# Sixteen Side Chains Wide: Fitting a Small Helical Binder to a Bacterial PIN Domain

The target is a PIN domain nuclease from bacteria, a member of a family best known for cutting RNA. The binder is a 65-residue minibinder.

Target sequence: MTFMNDRYFIDTNIIVYAHDNTYPDKQLKAQEIIFNGMRKNNGVISAQVLSEFFVTVTKKNKQNYSVPAAKHEILLLSHLQVVDIDYDMIIRAIDFKGLYHLSYWDSLILSAAERSDCSTLFSEDLNHGQNYNEIKCINPFLS
Starting design: RRRRRRIRRIIRALLRLLLAMLSMLEEAKDEGEKEAIERIIRFLERGLQFFPPEEVEEIKREMEQ

The binder lays two helices against the target. Helix 1 runs past target residues Met38, His72, Leu76 and His79, with Arg6 reaching the target's backbone at Met38 and Arg39. Helix 2 places Phe43 among target Ala18, His19, Gln31, Phe35 and Glu73, while its Arg39 holds the backbone of target Gln63. Phe50 and Phe51 finish the contact near target Phe35 and Arg39. Structures and binding outcomes alike are computed from models of the complex, not measured.

Step 1. Grafting Arg6Gln, Ile10Tyr, Arg39Tyr and Phe51Asp onto the starting design is predicted to loosen its grip on the target severely, so none is kept. Arg6 and Arg39 had both bonded to target backbone, and Ile10 had rested on Met38 and His79. The model finds no trustworthy placement for the variant, so its new contacts can't be read. Losing two charged arginine anchors is a plausible part of the cost.

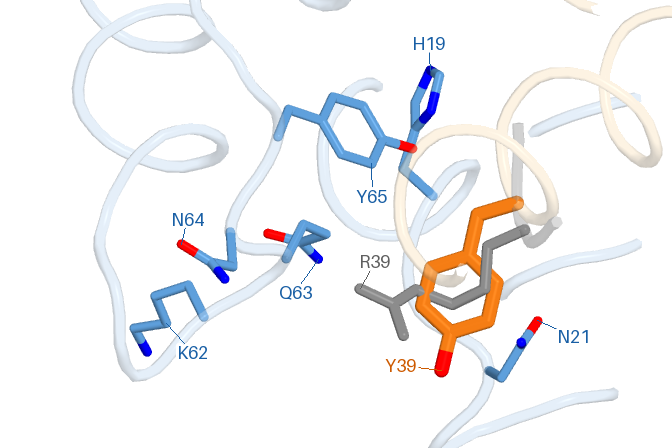
Arg39Tyr on helix 2, old side chain gray and new one orange, with target residues including Asn21, Gln63 and Tyr65 in blue. Each close-up shows one of several predicted models, with close polar atoms joined by dashes; the text counts only contacts that most of the models share.

Step 2. Arg6Glu, Ile10Lys, Arg39Gln and Arg46Trp together make predicted binding much weaker, and the starting design stands. Glu6 bonds only to target Asn41, giving up the backbone at Met38 and Arg39. Gln39 switches from Gln63's backbone to His19's. Lys10 and Trp46 actually gain contacts, with Asn41 and Gln31 respectively. The new bonds probably don't make up for the lost arginine anchors.

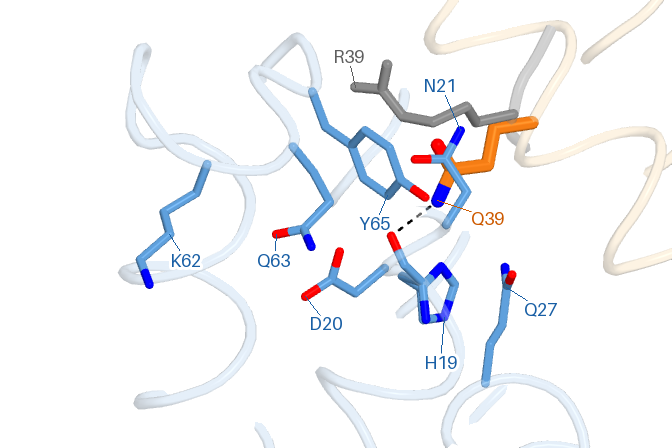
Arg39Gln on helix 2, with target residues including His19, Asn21 and Gln63.

Step 3. The interface with the target after Arg6His, Gly47Glu, Phe50Leu and Phe51Glu is predicted to be far less stable, and all four are dropped. Phe50, near the end of helix 2, and Phe51, in the loop after it, had both rested on target Phe35, which Gly47 only grazed. The variant has no reliable modelled pose. Removing two aromatic rings beside Phe35 may explain part of the loss.

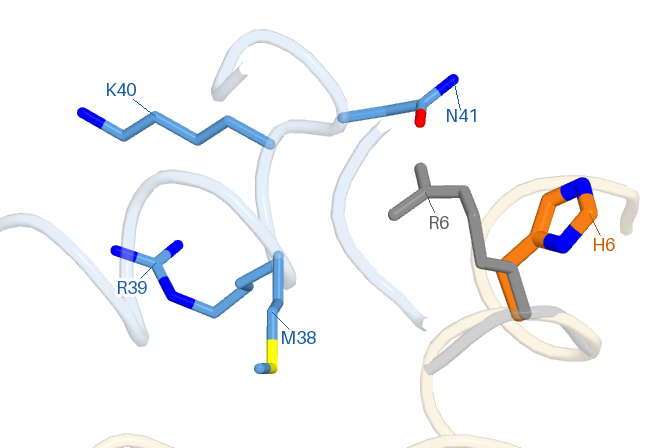
Arg6His on helix 1, the variant laid onto the earlier design's pose, with target Met38, Arg39, Lys40 and Asn41.

Step 4. The binder with Phe43Tyr and Phe50Tyr, both on helix 2, should bind the target about as avidly as the best design so far, by prediction, so the starting design stays. Tyr43 keeps all of Phe43's neighbors. Tyr50 lets go of target Gln31 but still touches Glu32 and Phe35, and its backbone still bonds to target Arg39. Tyrosine keeps the aromatic ring, which likely explains the small effect.

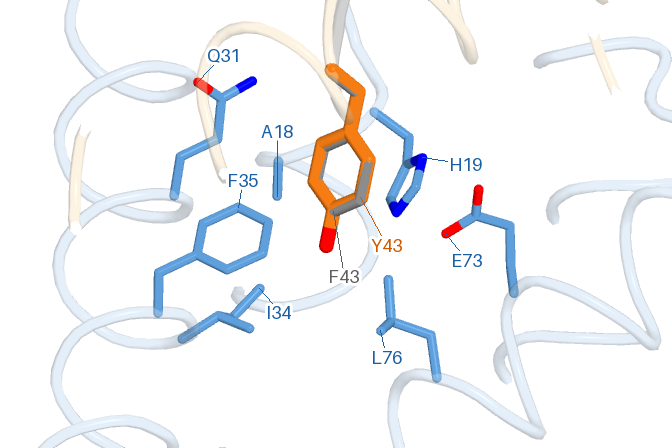
Phe43Tyr on helix 2, with target residues including His19, Gln31, Phe35 and Glu73.

Step 5. Grafting Leu14Gln, Arg39Trp, Gly47Lys and Phe50Tyr onto the best design so far is predicted to loosen its grip drastically, and nothing is carried forward. Leu14, on helix 1, had sat against target Phe35 and Leu76; Arg39 had bonded to Gln63's backbone. No dependable pose emerges for the variant. A polar glutamine is probably a poor match for the greasy surface that Leu14 covered.

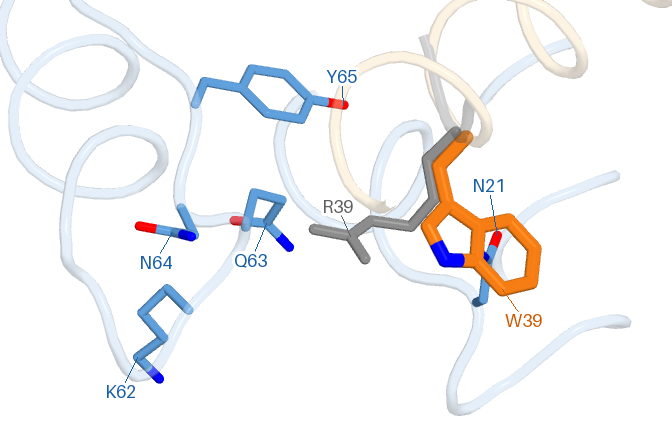
Arg39Trp on helix 2, the variant laid onto the earlier design's pose, with target residues including Asn21, Gln63 and Tyr65.

Step 6. Ile10Met, Leu14Thr, Met24Leu and Phe43Leu together make predicted binding far weaker, so the starting design remains the best. The first three sit on helix 1, where Met24 only grazed target Ser66 and Ala69. The model can't place this variant with confidence either. Thr14 is smaller and more polar than leucine, and Leu43 lacks a ring; either could contribute, though the step can't separate them.

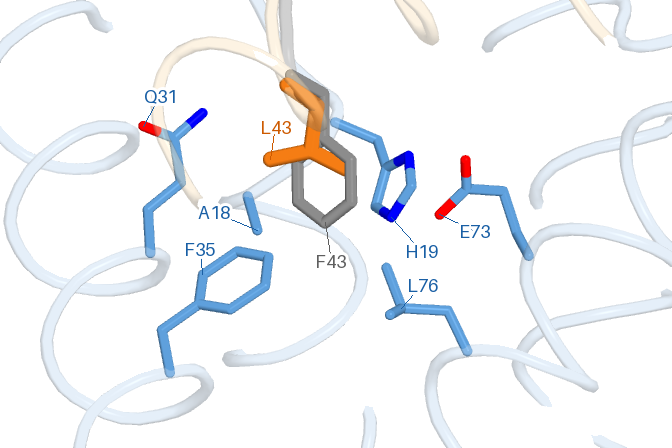
Phe43Leu on helix 2, with target residues including Ala18, His19, Phe35 and Glu73.

Step 7. The interface with the target after Ile40His and Phe50Tyr is predicted to be about as stable as before, and neither replacement is kept. His40, on helix 2, still touches target Tyr65, adds Ala69 and bonds to Glu73. Tyr50 again gives up Gln31 while its backbone keeps the bond to target Arg39. Elsewhere, Phe51 loses Phe35. These small gains and losses may simply balance.

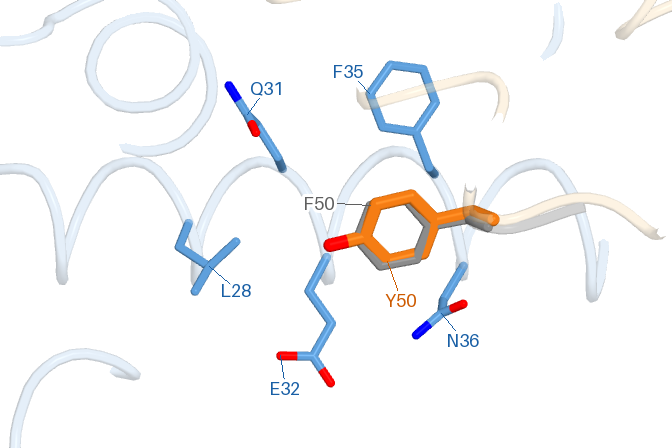
Phe50Tyr on helix 2, with target residues including Gln31, Glu32 and Phe35.

Step 8. The binder with Ile7Arg, Ile10Pro, Phe43Leu and Leu44Asp should bind the target clearly less avidly than the best design so far, by prediction, and all four are set aside. Arg7 finds no lasting partner, whereas Ile7 had touched target Arg39. Pro10 keeps its neighbors. Leu43 holds only His19 and Phe35. Asp44 lies close to target Glu73, and two negative charges there probably repel each other.

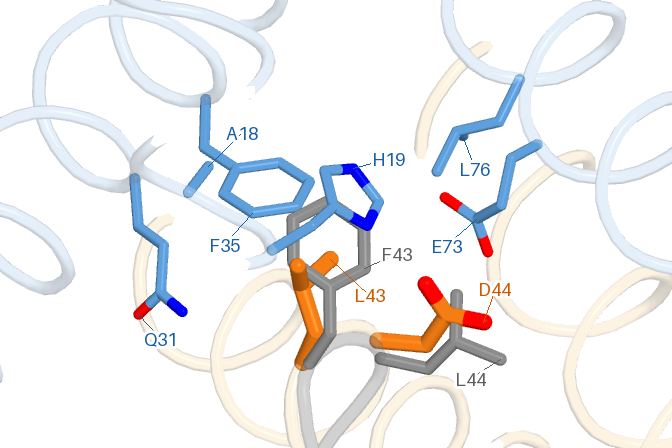
Phe43Leu and Leu44Asp on helix 2, with target residues including His19, Phe35, Glu73 and Leu76.

Step 9. Grafting Leu14Tyr, Met21Gln, Gly32His and Phe43Leu onto the best design so far is predicted to loosen its grip greatly, so it is left unchanged. Tyr14 adds target Met38 to Phe35 and Leu76. Gln21 merely brushes His72, which Met21 had covered, and His32 does no more at Asn64 than glycine did. Leu43 loses Ala18 and Glu73. These contact changes alone don't account for so large a drop.

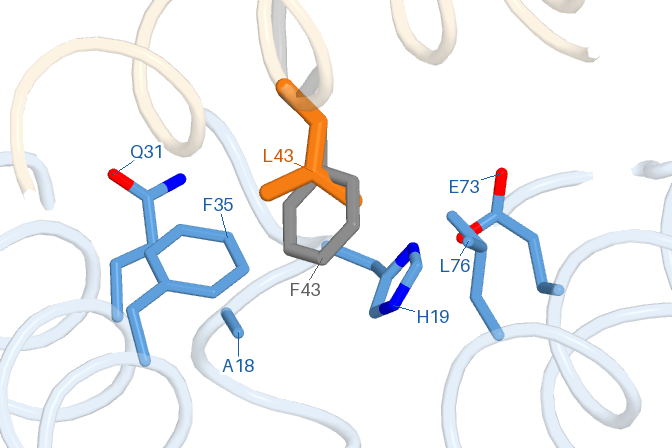
Phe43Leu on helix 2, with target residues including His19, Gln31, Phe35 and Glu73.

Step 10. Ile7Val, Ile10Val, Leu17His and Arg46Val together make predicted binding no different, and the starting design is kept. The shorter valines at 7 and 10 reach a little less of the target. His17, on helix 1, bonds to the backbone of target His72 and rests on Leu75 and Leu76. Val46 exchanges Leu28 for Gln31. The new bond at 17 may offset the trimmed contacts.

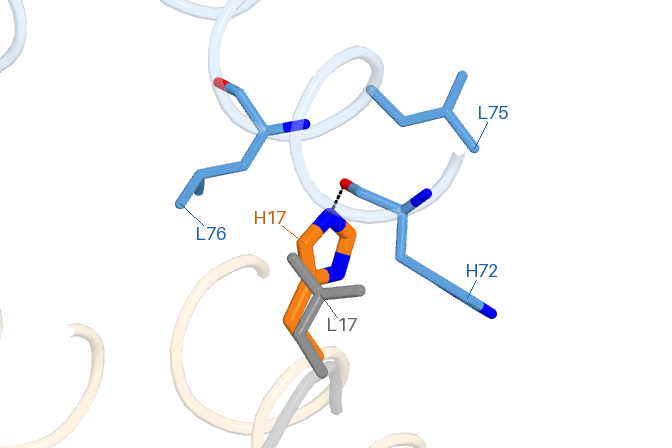
Leu17His on helix 1, with target His72, Leu75 and Leu76.

Step 11. The interface with the target after Leu14Ile, Ala20Ile, Phe43Tyr and Phe50Tyr is predicted to be more stable, and all four are carried forward in a new best design. Ile14 keeps target Phe35 and Leu76, Ile20 reaches His72 where alanine touched nothing steadily, and Tyr43 now bonds to Glu73. The two tyrosines alone changed little in step 4, so the gain seems to need at least one of the isoleucines.

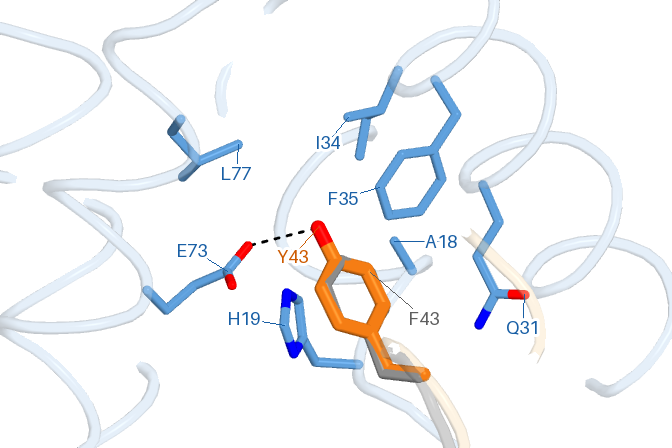
Phe43Tyr on helix 2, with target residues including His19, Gln31, Phe35 and Glu73.

Step 12. The binder with Ile14Met and Leu17Ile, both on helix 1, should bind the target about as avidly as the best design so far, by prediction, so step 11's design stays. Met14 still rests on target Phe35 and Leu76, and Ile17 on His72 and Leu76. Only Ile7's touch on target Arg39 disappears. Exchanging one nonpolar side chain for another plausibly keeps the character of this surface.

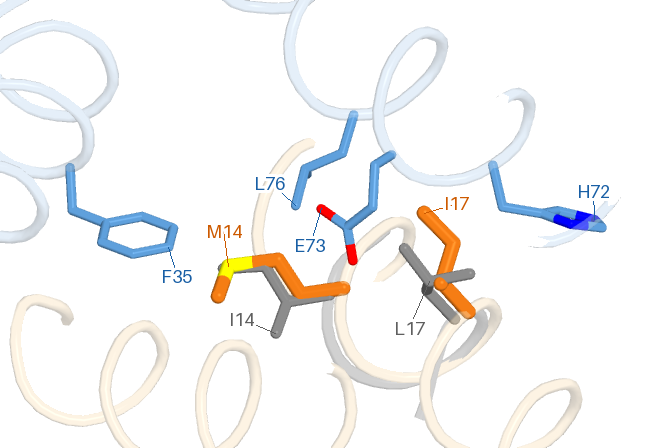
Leu17Ile and Ile14Met on helix 1, with target Phe35, His72, Glu73 and Leu76.

Step 13. Grafting Arg9Ile, Leu17Asn, Tyr43Glu and Leu44Arg onto the best design so far is predicted to loosen its grip clearly, and none is kept. Asn17 bonds to target Glu73 and His72's backbone, Glu43 to His19, Gln27 and Tyr65, and Arg44 forms a salt bridge with Glu73. Yet 17 and 43 give up their nonpolar and aromatic packing, which the added polar contacts probably don't repay.

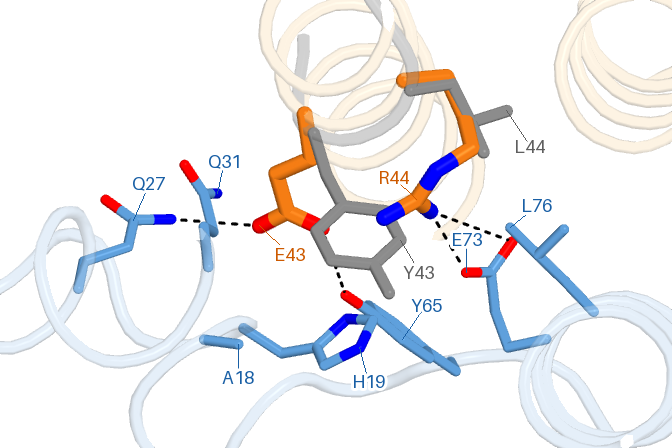
Tyr43Glu and Leu44Arg on helix 2, with target residues including His19, Gln27, Tyr65 and Glu73.

Step 14. Arg9Lys, Ala13Phe, Met21Gln and Leu44Ile together make predicted binding clearly weaker, so step 11's design holds. Phe13 spreads over target Leu75, Leu76 and His79, more than alanine covered. Gln21, however, barely reaches His72 and loses Ala69, Lys9 has no steady partner, and Tyr43 drops its bond to Glu73. Polar Gln21 is likely a poorer cover than methionine, though the step doesn't isolate it.

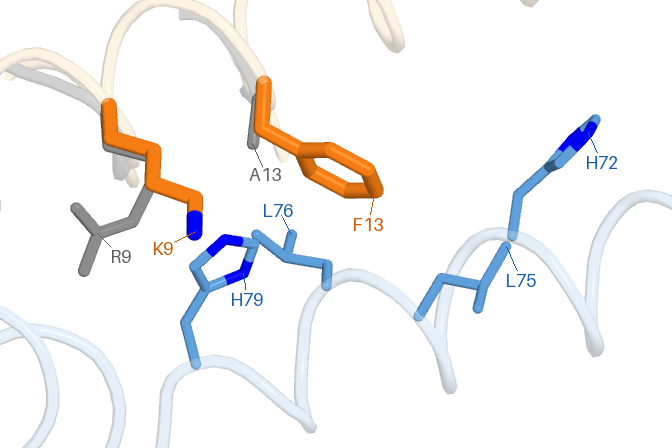
Ala13Phe and Arg9Lys on helix 1, with target His72, Leu75, Leu76 and His79.

Step 15. The interface with the target after Leu17Ile and Ile40Leu is predicted to be more stable, and both are carried forward in a new best design. Ile17 keeps target His72 and Leu76. Leu40, on helix 2, holds Tyr65 and adds Ala69, while Gly32's backbone gains a bond to Asn64. The wider reach of Leu40 may help, but neither replacement was tested alone.

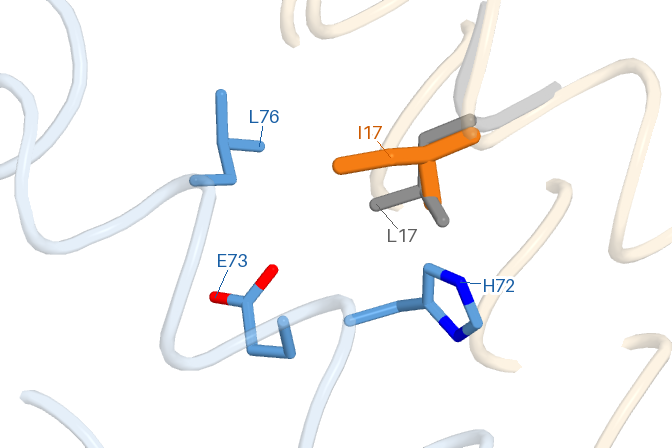
Leu17Ile on helix 1, with target His72, Glu73 and Leu76.

Step 16. The binder with Arg6His, Arg39Tyr, Tyr43His and Phe51Leu should bind the target far less avidly than the best design so far, by prediction, and step 15's design stands. His6 keeps only one of Arg6's two backbone partners, Met38. Tyr39 bonds to Asn21 but loses Gln63. His43 bonds to Gln31, Glu73 and Ala18's backbone, with less packing. Losing arginine's reach at 6 and 39 is a plausible cause.

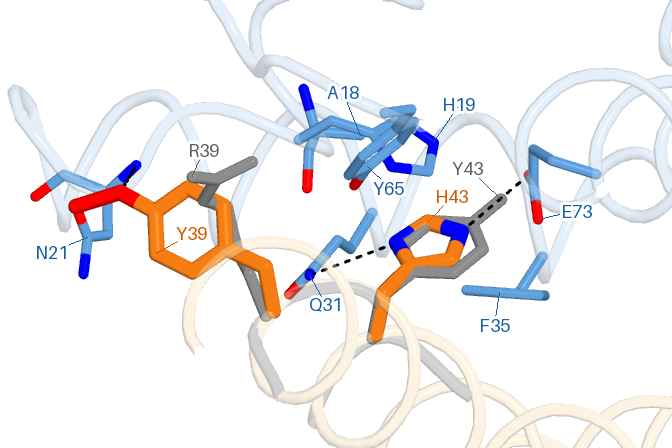
Tyr43His and Arg39Tyr on helix 2, with target residues including His19, Asn21, Gln31 and Glu73.

The overall best is the design from step 15, predicted to bind better than the start. It carries Leu14Ile, Leu17Ile, Ala20Ile, Ile40Leu, Phe43Tyr and Phe50Tyr.

Final design: RRRRRRIRRIIRAILRILLIMLSMLEEAKDEGEKEAIERLIRYLERGLQYFPPEEVEEIKREMEQ

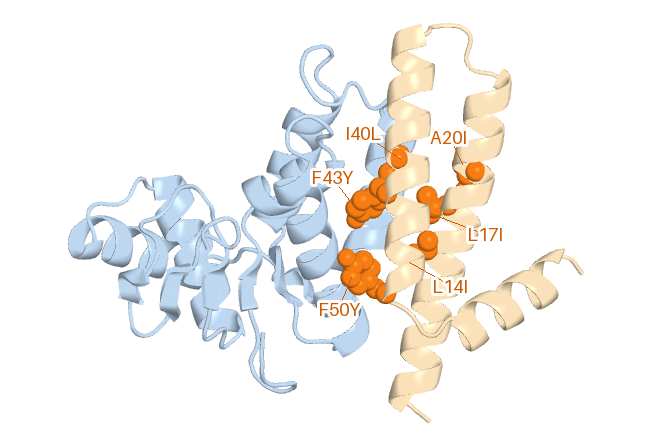
The whole final complex, target pale blue and binder pale orange, with the side chains that differ from the start as orange spheres.

What does this target want from a binder? The predictions favor nonpolar side chains along helix 1, over target His72 and Leu76. Isoleucine suits 14, 17 and 20, and methionine is tolerated at 14. Glutamine, threonine and tyrosine at 14 all came in losing combinations. Position 17 is more forgiving, since histidine cost nothing overall, though asparagine appeared in a weaker design. Methionine at 21 looks worth keeping over glutamine.

Arginine is favored at 6 and 39, where it reaches target backbone; every substitute tried there fell in a much weaker design. Position 43 wants an aromatic ring, phenylalanine or tyrosine, and leucine, glutamate and histidine all accompanied losses. Tyrosine is also accepted at 50, and leucine fits 40. Avoid an acid at 44, beside target Glu73. Most replacements were tested in groups, so these are leanings rather than rules, and whether any of these designs really binds is unknown.